Client: The target is the response regulatory domain of the DNA-binding transcriptional regulator NtrC from Bradyrhizobium sp.

Target sequence: SILVADDDTAIRTVLNQALSRAGYEVRLTGNAATLWRWVSQGEGDLVITDVVMPDENAFDLLPRIKKMRPNLPVIVMSAQNTFMTAIRPSERGAYEYLPKPFDLKELITIVGRAL

Starting nanobody, numbered sequentially along the chain: EVQLLESGGGLVQAGDSLRLSCAASGRTDDILAMGWFRQAPGKEREFVAAIILALGSTYYADSVKGRFTISRDNAKNTVYLQMNSLKPEDTAIYYCAADVLIDDFDNPREGDYQYWGQGTQVTVSS

Co-folded model of the target and the binder:
């Protein structure tokens, strides 16, 4: 089960199709609050999240996820400037950082490695 | 429905460049990817390039990598194909295509795309 958080509906649709085609069960949300609720309830084997969401930044959410579930891999996607995002996910314990645009085949490979 | 209108084709010499445009109109909100296919006389239609509109991810056939660049202007619902270092082998009708599903972006096929333009002729003389 893969939890996906991104506030862009088109990106959620693309990721749902790509991950489902690869054989994964996917749950999608547009906000950090729902993602946190799923994580805190013990759902998901992998998290894919955008940095910027309407309610909370993933860099603020990631430490809480790692504290509660240290073995849950978290992949962070970003459309922000690369210098800032390249440093922060590594410092916060993200499994992998994917600056947009990224190759969907690359995402599927990383997902397979993390699970 | 979605309508696709290509422009920018023409007759050029080997080594020249051309830029094709494809404007989408109608119910464009459902489009997830746009791309270009081409068909030379007596051959099957073949994939050239594609872009996933929301992500900006691009994909190219091996025969055009390094020479062609696909890009987008989402505000205009338009994609472009910049064709550099053209060869006589690039002579074909170039078709714009749009996909409302993300089927197999590693191996794009004609059957994966739901909407098609009328095509624009590109002729490269030696």
């Amino acid at each position: 089960s893969i939890l996906v958080a991104d506030d862009d509906t088109a990106i959620r649709t693309v990721l749902n199709q790509a991950l489902s085609r690869a054989g994964y069960e996917v749950r999608l949300t547009g906000n950090a609050a729902t993602l946190w609720r799923w994580v805190s309830q013990g759902e998901g084997d992998l998290v894919i999240t955008d940095v910027v969401m309407p309610d909370e930044n993933a860099f603020d959410l990631l430490p809480r996820i790692k504290k509660m579930r240290p073995n849950l891999p978290v992949i962070v996607m970003s459309a922000q400037n690369t210098f800032m995002t390249a440093i922060r996910p590594s410092e916060r314990g993200a499994y992998e950082y994917l600056p947009k645009p990224f190759d969907l085949k690359e995402l599927i490979t990383i997902v397979g490695r993390a699970l | 429905e979605v309508q696709l209108l290509e422009s920018g084709g023409g007759l050029v010499q080997a080594g020249d460049s051309l830029r094709l445009s494809c404007a989408a109109s109608g119910r464009t909100d459902d489009i997830l990817a746009m791309g270009w296919f081409r068909q030379a006389p007596g051959k099957e239609r073949e994939f050239v390039a594609a872009i996933i509109l929301a992500l900006g991810s691009t994909y190219y056939a091996d025969s055009v990598k390094g020479r062609f660049t696909i890009s987008r202007d989402n505000a205009k619902n338009t994609v472009y194909l910049q064709m550099n270092s053209l060869k006589p082998e690039d002579t074909a009708i170039y078709y714009c295509a749009a996909d409302v599903l993300i089927d197999d972006f590693d191996n794009p096929r004609e059957g994966d795309y739901q909407y098609w333009g009328q095509g624009t002729q590109v002729t490269v003389s030696s």

Consultant: All structures and binding effects here are computed predictions, not measurements.

Client: Characterise the effect of the binder edits Y59G/D104E/F105V on binding.

Consultant: Strongly unfavourable: predicted binding suffers greatly. The binder's Y59, in CDR2, hydrogen-bonds to target D103 and the backbone of target L104. In CDR3, D104 rests against target R21 and F105 against target L104. The variant has no reliable pose, so lost aromatic contacts are only a plausible cause. The starting design remains the incumbent, our best so far.

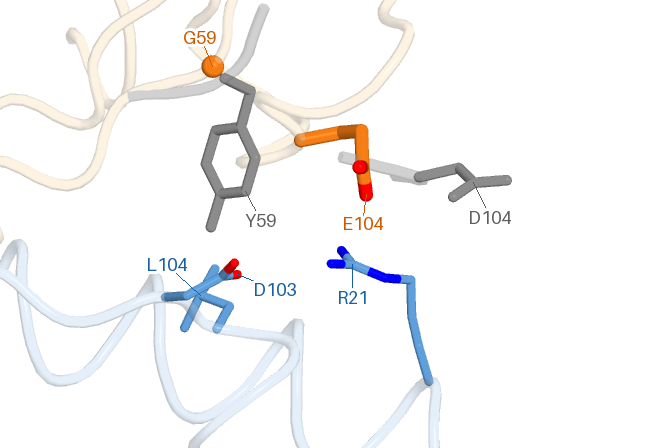
Y59G/D104E, with old side chains in gray, new ones in orange, and target R21, D103 and L104 in blue. Dashes in these pictures mark polar contacts in a single prediction; only those that persist from model to model count as bonds in the text.

Client: Should the L32I/D99S/I102G design bind worse than the incumbent?

Consultant: Yes, it is predicted to bind far worse. Binder L32, in CDR1, touches target T13, while D99 has no stable partner. Binder I102 lies against target V14 and Q17, and its backbone hydrogen-bonds to Q17. Glycine removes that hydrophobic side chain and may loosen the loop, but the variant cannot be placed confidently and no edit is isolated.

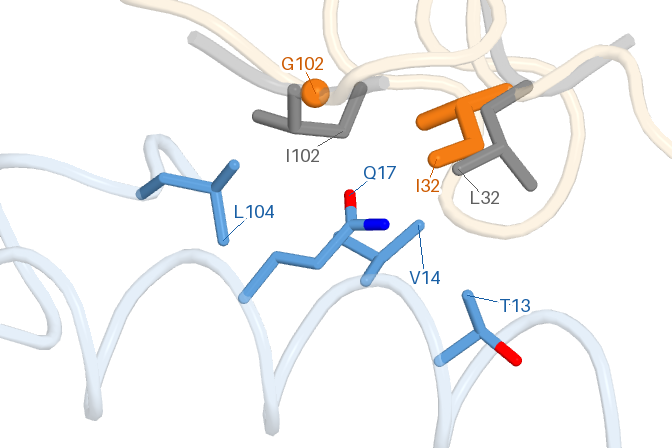
I102G and L32I, with target T13, V14, Q17 and L104.

Client: If I introduce Y59A/D103V/D104S, what happens to binding?

Consultant: Predicted binding decreases sharply. The binder's own D103 only grazes target R21, which binder D104 contacts more fully. Alanine cannot make Y59's hydrogen bonds to target D103 and L104. That could be the costly change, though no dependable pose emerges to confirm it.

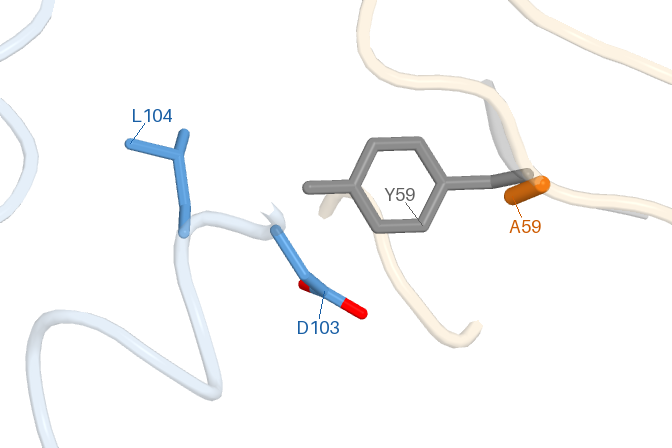
Y59A, with target D103 and L104.

Client: Hypothetically, would S57N/L101F/F105Y make this binder worse or better?

Consultant: Far worse, by prediction. Binder S57 hydrogen-bonds to the backbone of target F102, L101 brushes target Q17, and F105 leans on target L104. Every replacement is larger, so crowding is possible, but the variant's placement is too uncertain to say where.

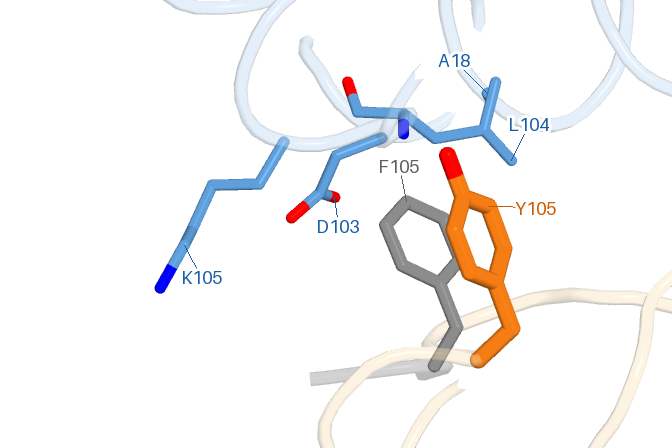
F105Y, overlaid on the incumbent's pose, with target A18, D103, L104 and K105.

Client: How would you characterise Y59F/I102V/F105R?

Consultant: Very unfavourable: computed binding falls steeply. Phenylalanine lacks the hydroxyl that binder Y59 offers to target D103 and L104, and valine shortens the side chain facing target V14 and Q17. Arginine puts a charge where a ring met hydrophobic target L104. Any of these might hurt, and there is no trustworthy pose to separate them.

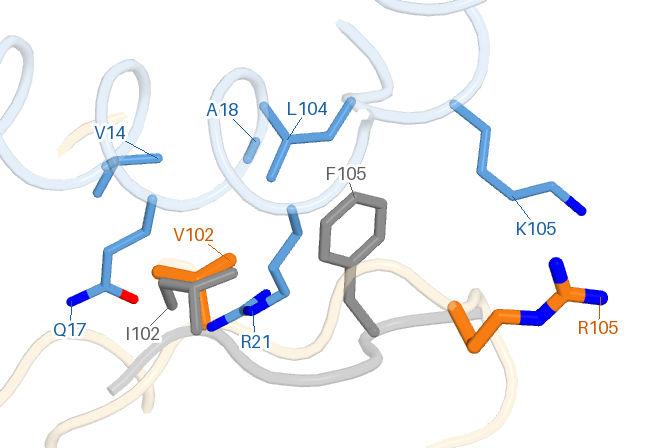
I102V/F105R, with target V14, Q17, A18, R21, L104 and K105.

Client: Should D104S alone bind worse than the incumbent?

Consultant: No, it is expected to bind about the same, so the incumbent stays. The binder's aspartate lies against target R21, whereas serine hardly reaches it. The negative charge therefore seems dispensable, which suggests that Y59A/D103V/D104S suffers mainly from its other edits.

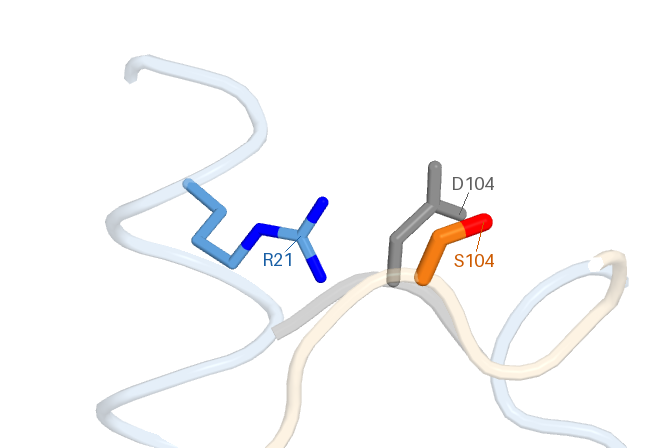
D104S, with target R21.

Client: What happens to binding with I102P/N107V/R109S?

Consultant: Modelled binding decreases greatly, and no credible pose remains. Binder N107 and R109 have no steady hold on the target, but I102 contacts target V14 and bonds through its backbone to target Q17. Proline constrains the backbone and lacks an amide hydrogen, so it may disrupt that arrangement, although the other edits could also reshape CDR3.

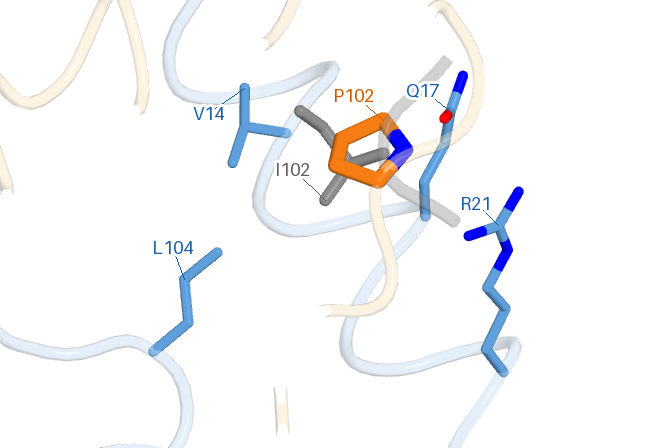
I102P, with target V14, Q17, R21 and L104.

Client: Would D104N make binding worse or better?

Consultant: Better, in the prediction. Where the binder's aspartate simply rests against target R21, asparagine hydrogen-bonds to it, although binder I102 loses its packing against target Q17. An acid might seem the natural partner for arginine, but the neutral amide may offer better bonding geometry, with a reach that serine lacks. This design becomes the incumbent.

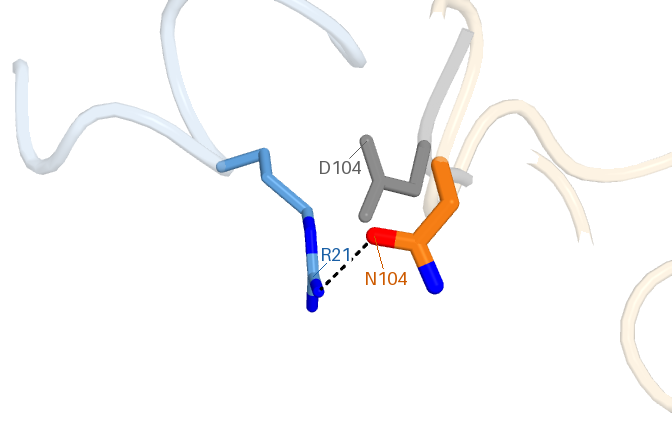
D104N, with target R21.

Client: Characterise the effect of adding L101I.

Consultant: Neutral: predicted binding is essentially unaltered. The binder's leucine skims target Q17, and isoleucine skims Q17 and R21, while a backbone hydrogen bond from binder D103 to target R21 disappears. Such a peripheral position apparently tolerates either shape. The edit is not kept.

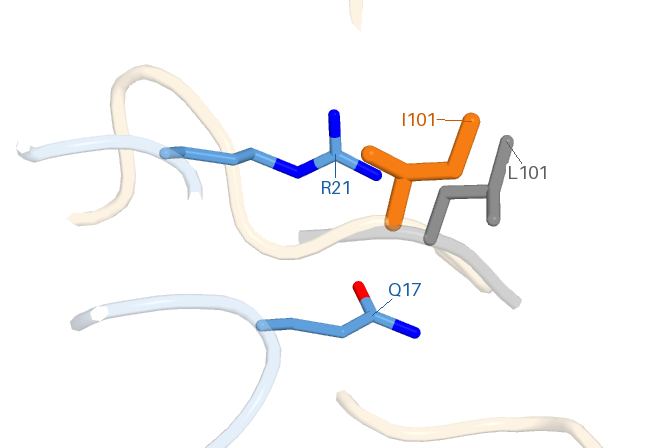
L101I, with target Q17 and R21.

Client: Should A54L/L55W/S57F bind worse than the incumbent?

Consultant: Yes, much worse by prediction. Binder A54 fits against target A10 and I11, L55 against target I11, F102 and L104, and S57 bonds to the backbone of target F102. Enlarging them all probably overfills a close-fitting patch, and phenylalanine gives up serine's hydroxyl. Without a convincing pose, that remains an inference.

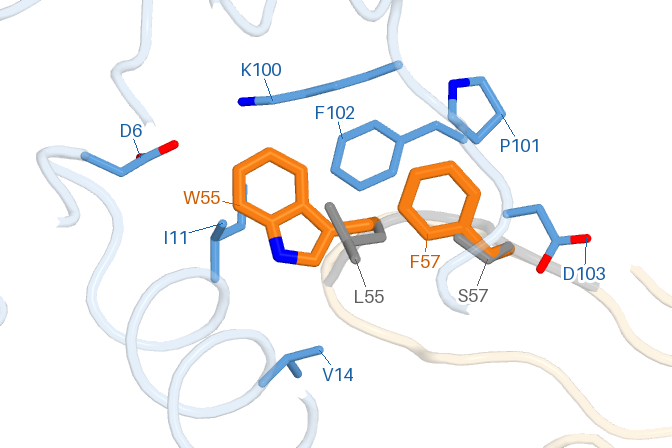
L55W/S57F, overlaid on the incumbent's pose, with target D6, I11, V14, K100, P101, F102 and D103.

Client: Suppose I introduce L32I/Y59L/F105W. What happens?

Consultant: Predicted binding decreases. Binder I32 keeps leucine's contacts with target T13 and V14. However, L59 loses tyrosine's hydrogen bonds to target D103 and L104, and W105 loses phenylalanine's packing against target L104 and K105. These losses seem to outweigh a new backbone hydrogen bond from binder V100 to target Q17, and the incumbent stands.

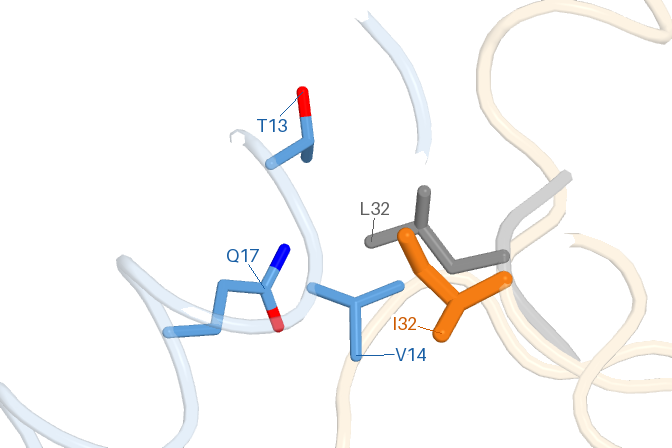
L32I, with target T13, V14 and Q17.

Client: Hypothetically, is L101I/D103P/D106Y worse or better?

Consultant: Better, as modelled. Binder D106 forms a salt bridge with target K105. Tyrosine gives that up but still lies along the lysine, and hydrogen-bonds to its backbone and to target D103. Binder P103 only brushes target R21, losing the backbone bond its predecessor made, while binder I102 gains one to that arginine. Binder L55 lets go of target L104, and F105 of target L104 and K105.

Since L101I alone is neutral, the tyrosine's bonds or a proline-stiffened loop are likelier causes, though neither is isolated. All three edits enter the incumbent.

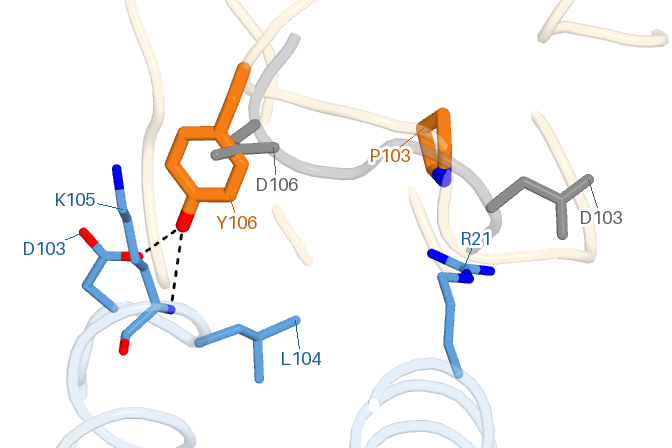
D106Y and D103P, with target R21, D103, L104 and K105.

Client: Characterise the effect of F105Y on this incumbent.

Consultant: Unfavourable: computed binding suffers. Binder F105 has no lasting target contact here, whereas tyrosine reaches target L104 and K105, and binder I102 gains packing against target Q17, A18 and R21. Binder Y106 does lose its hydrogen bond to target D103, but the contacts do not clearly explain the decline. The incumbent is unchanged.

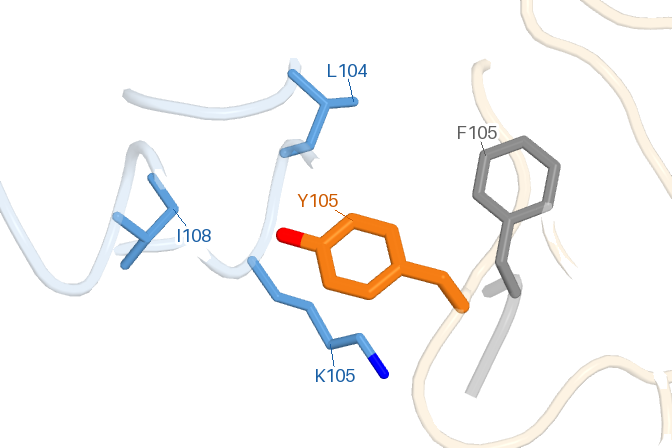
F105Y, with target L104, K105 and I108.

Client: Should L32V/F105Y/Q114N bind worse than the incumbent?

Consultant: No, it is predicted to bind better. Binder V32 keeps leucine's contact with target V14 but drops T13, and neither residue at binder position 114 engages the target steadily. Binder Y105 again meets target L104 and K105, and Y106 again loses its bond to target D103. Binder L55 regains target L104, and I102 settles against target Q17 and A18.

Because F105Y alone fares worse, L32V, Q114N or both appear to make the difference, perhaps by letting the loops seat differently. All three edits are carried forward.

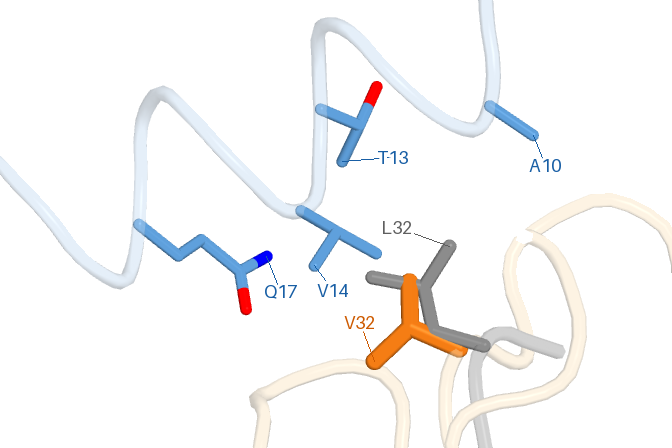
L32V, with target A10, T13, V14 and Q17.

Client: If I introduce S57I, what happens to binding?

Consultant: Predicted binding decreases drastically. Isoleucine trades serine's hydrogen bond to the backbone of target F102 for packing against target F102 and L104. Meanwhile binder L55 loses target L104, and Y59 loses its hydrogen bonds to target D103 and L104. A branched hydrophobic side chain seems to disturb the surrounding CDR2 network, so serine stays.

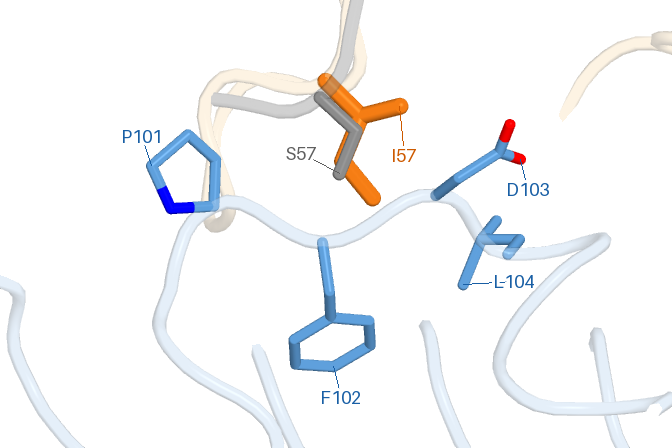
S57I, with target P101, F102, D103 and L104.

Client: Which design is best overall?

Consultant: The incumbent carrying L32V/L101I/D103P/D104N/F105Y/D106Y/Q114N. It is predicted to bind far better than the start, with a confidently modelled interface.

Its sequence: EVQLLESGGGLVQAGDSLRLSCAASGRTDDIVAMGWFRQAPGKEREFVAAIILALGSTYYADSVKGRFTISRDNAKNTVYLQMNSLKPEDTAIYYCAADVIIPNYYNPREGDYNYWGQGTQVTVSS

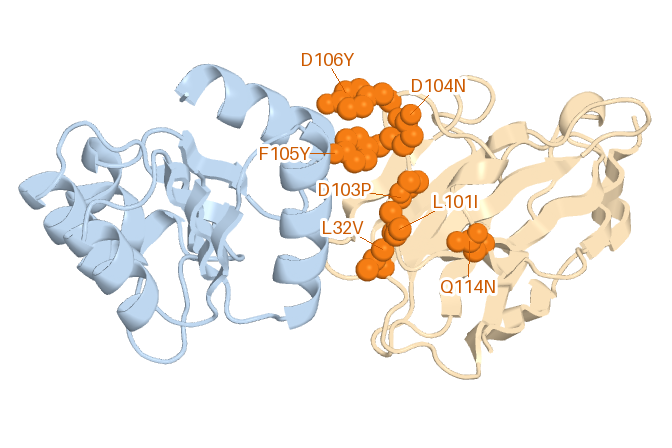
The whole final complex, with the target pale blue, the binder pale orange, and side chains that differ from the start as orange spheres.

Client: What does this target want from a binder?

Consultant: The predictions favour a CDR2 that hydrogen-bonds to the target's F102 to L104 stretch, using a small, polar serine at binder position 57 and a tyrosine at 59. The serine has the most direct support, since Y59 only changes alongside other edits. Nearby, the binder's aliphatic I52, A54 and L55 cover target A10, I11, V14, F102 and L104.

In CDR3, they favour hydrophobic I102 against the target helix from V14 to R21, with backbone hydrogen bonds to target Q17 and R21. Binder position 104 does best with a neutral amide. Binder P103 and Y106 are favoured as part of a group, with the ring along target K105, and binder Y105 only in company with V32 and N114.

They argue against hydrophobic bulk at binder position 57, enlarging several CDR2 residues together, and combinations that replace Y59 or I102. Nor do opposite charges or extra contacts guarantee better predicted binding: close fit and well-placed hydrogen bonds appear to matter more.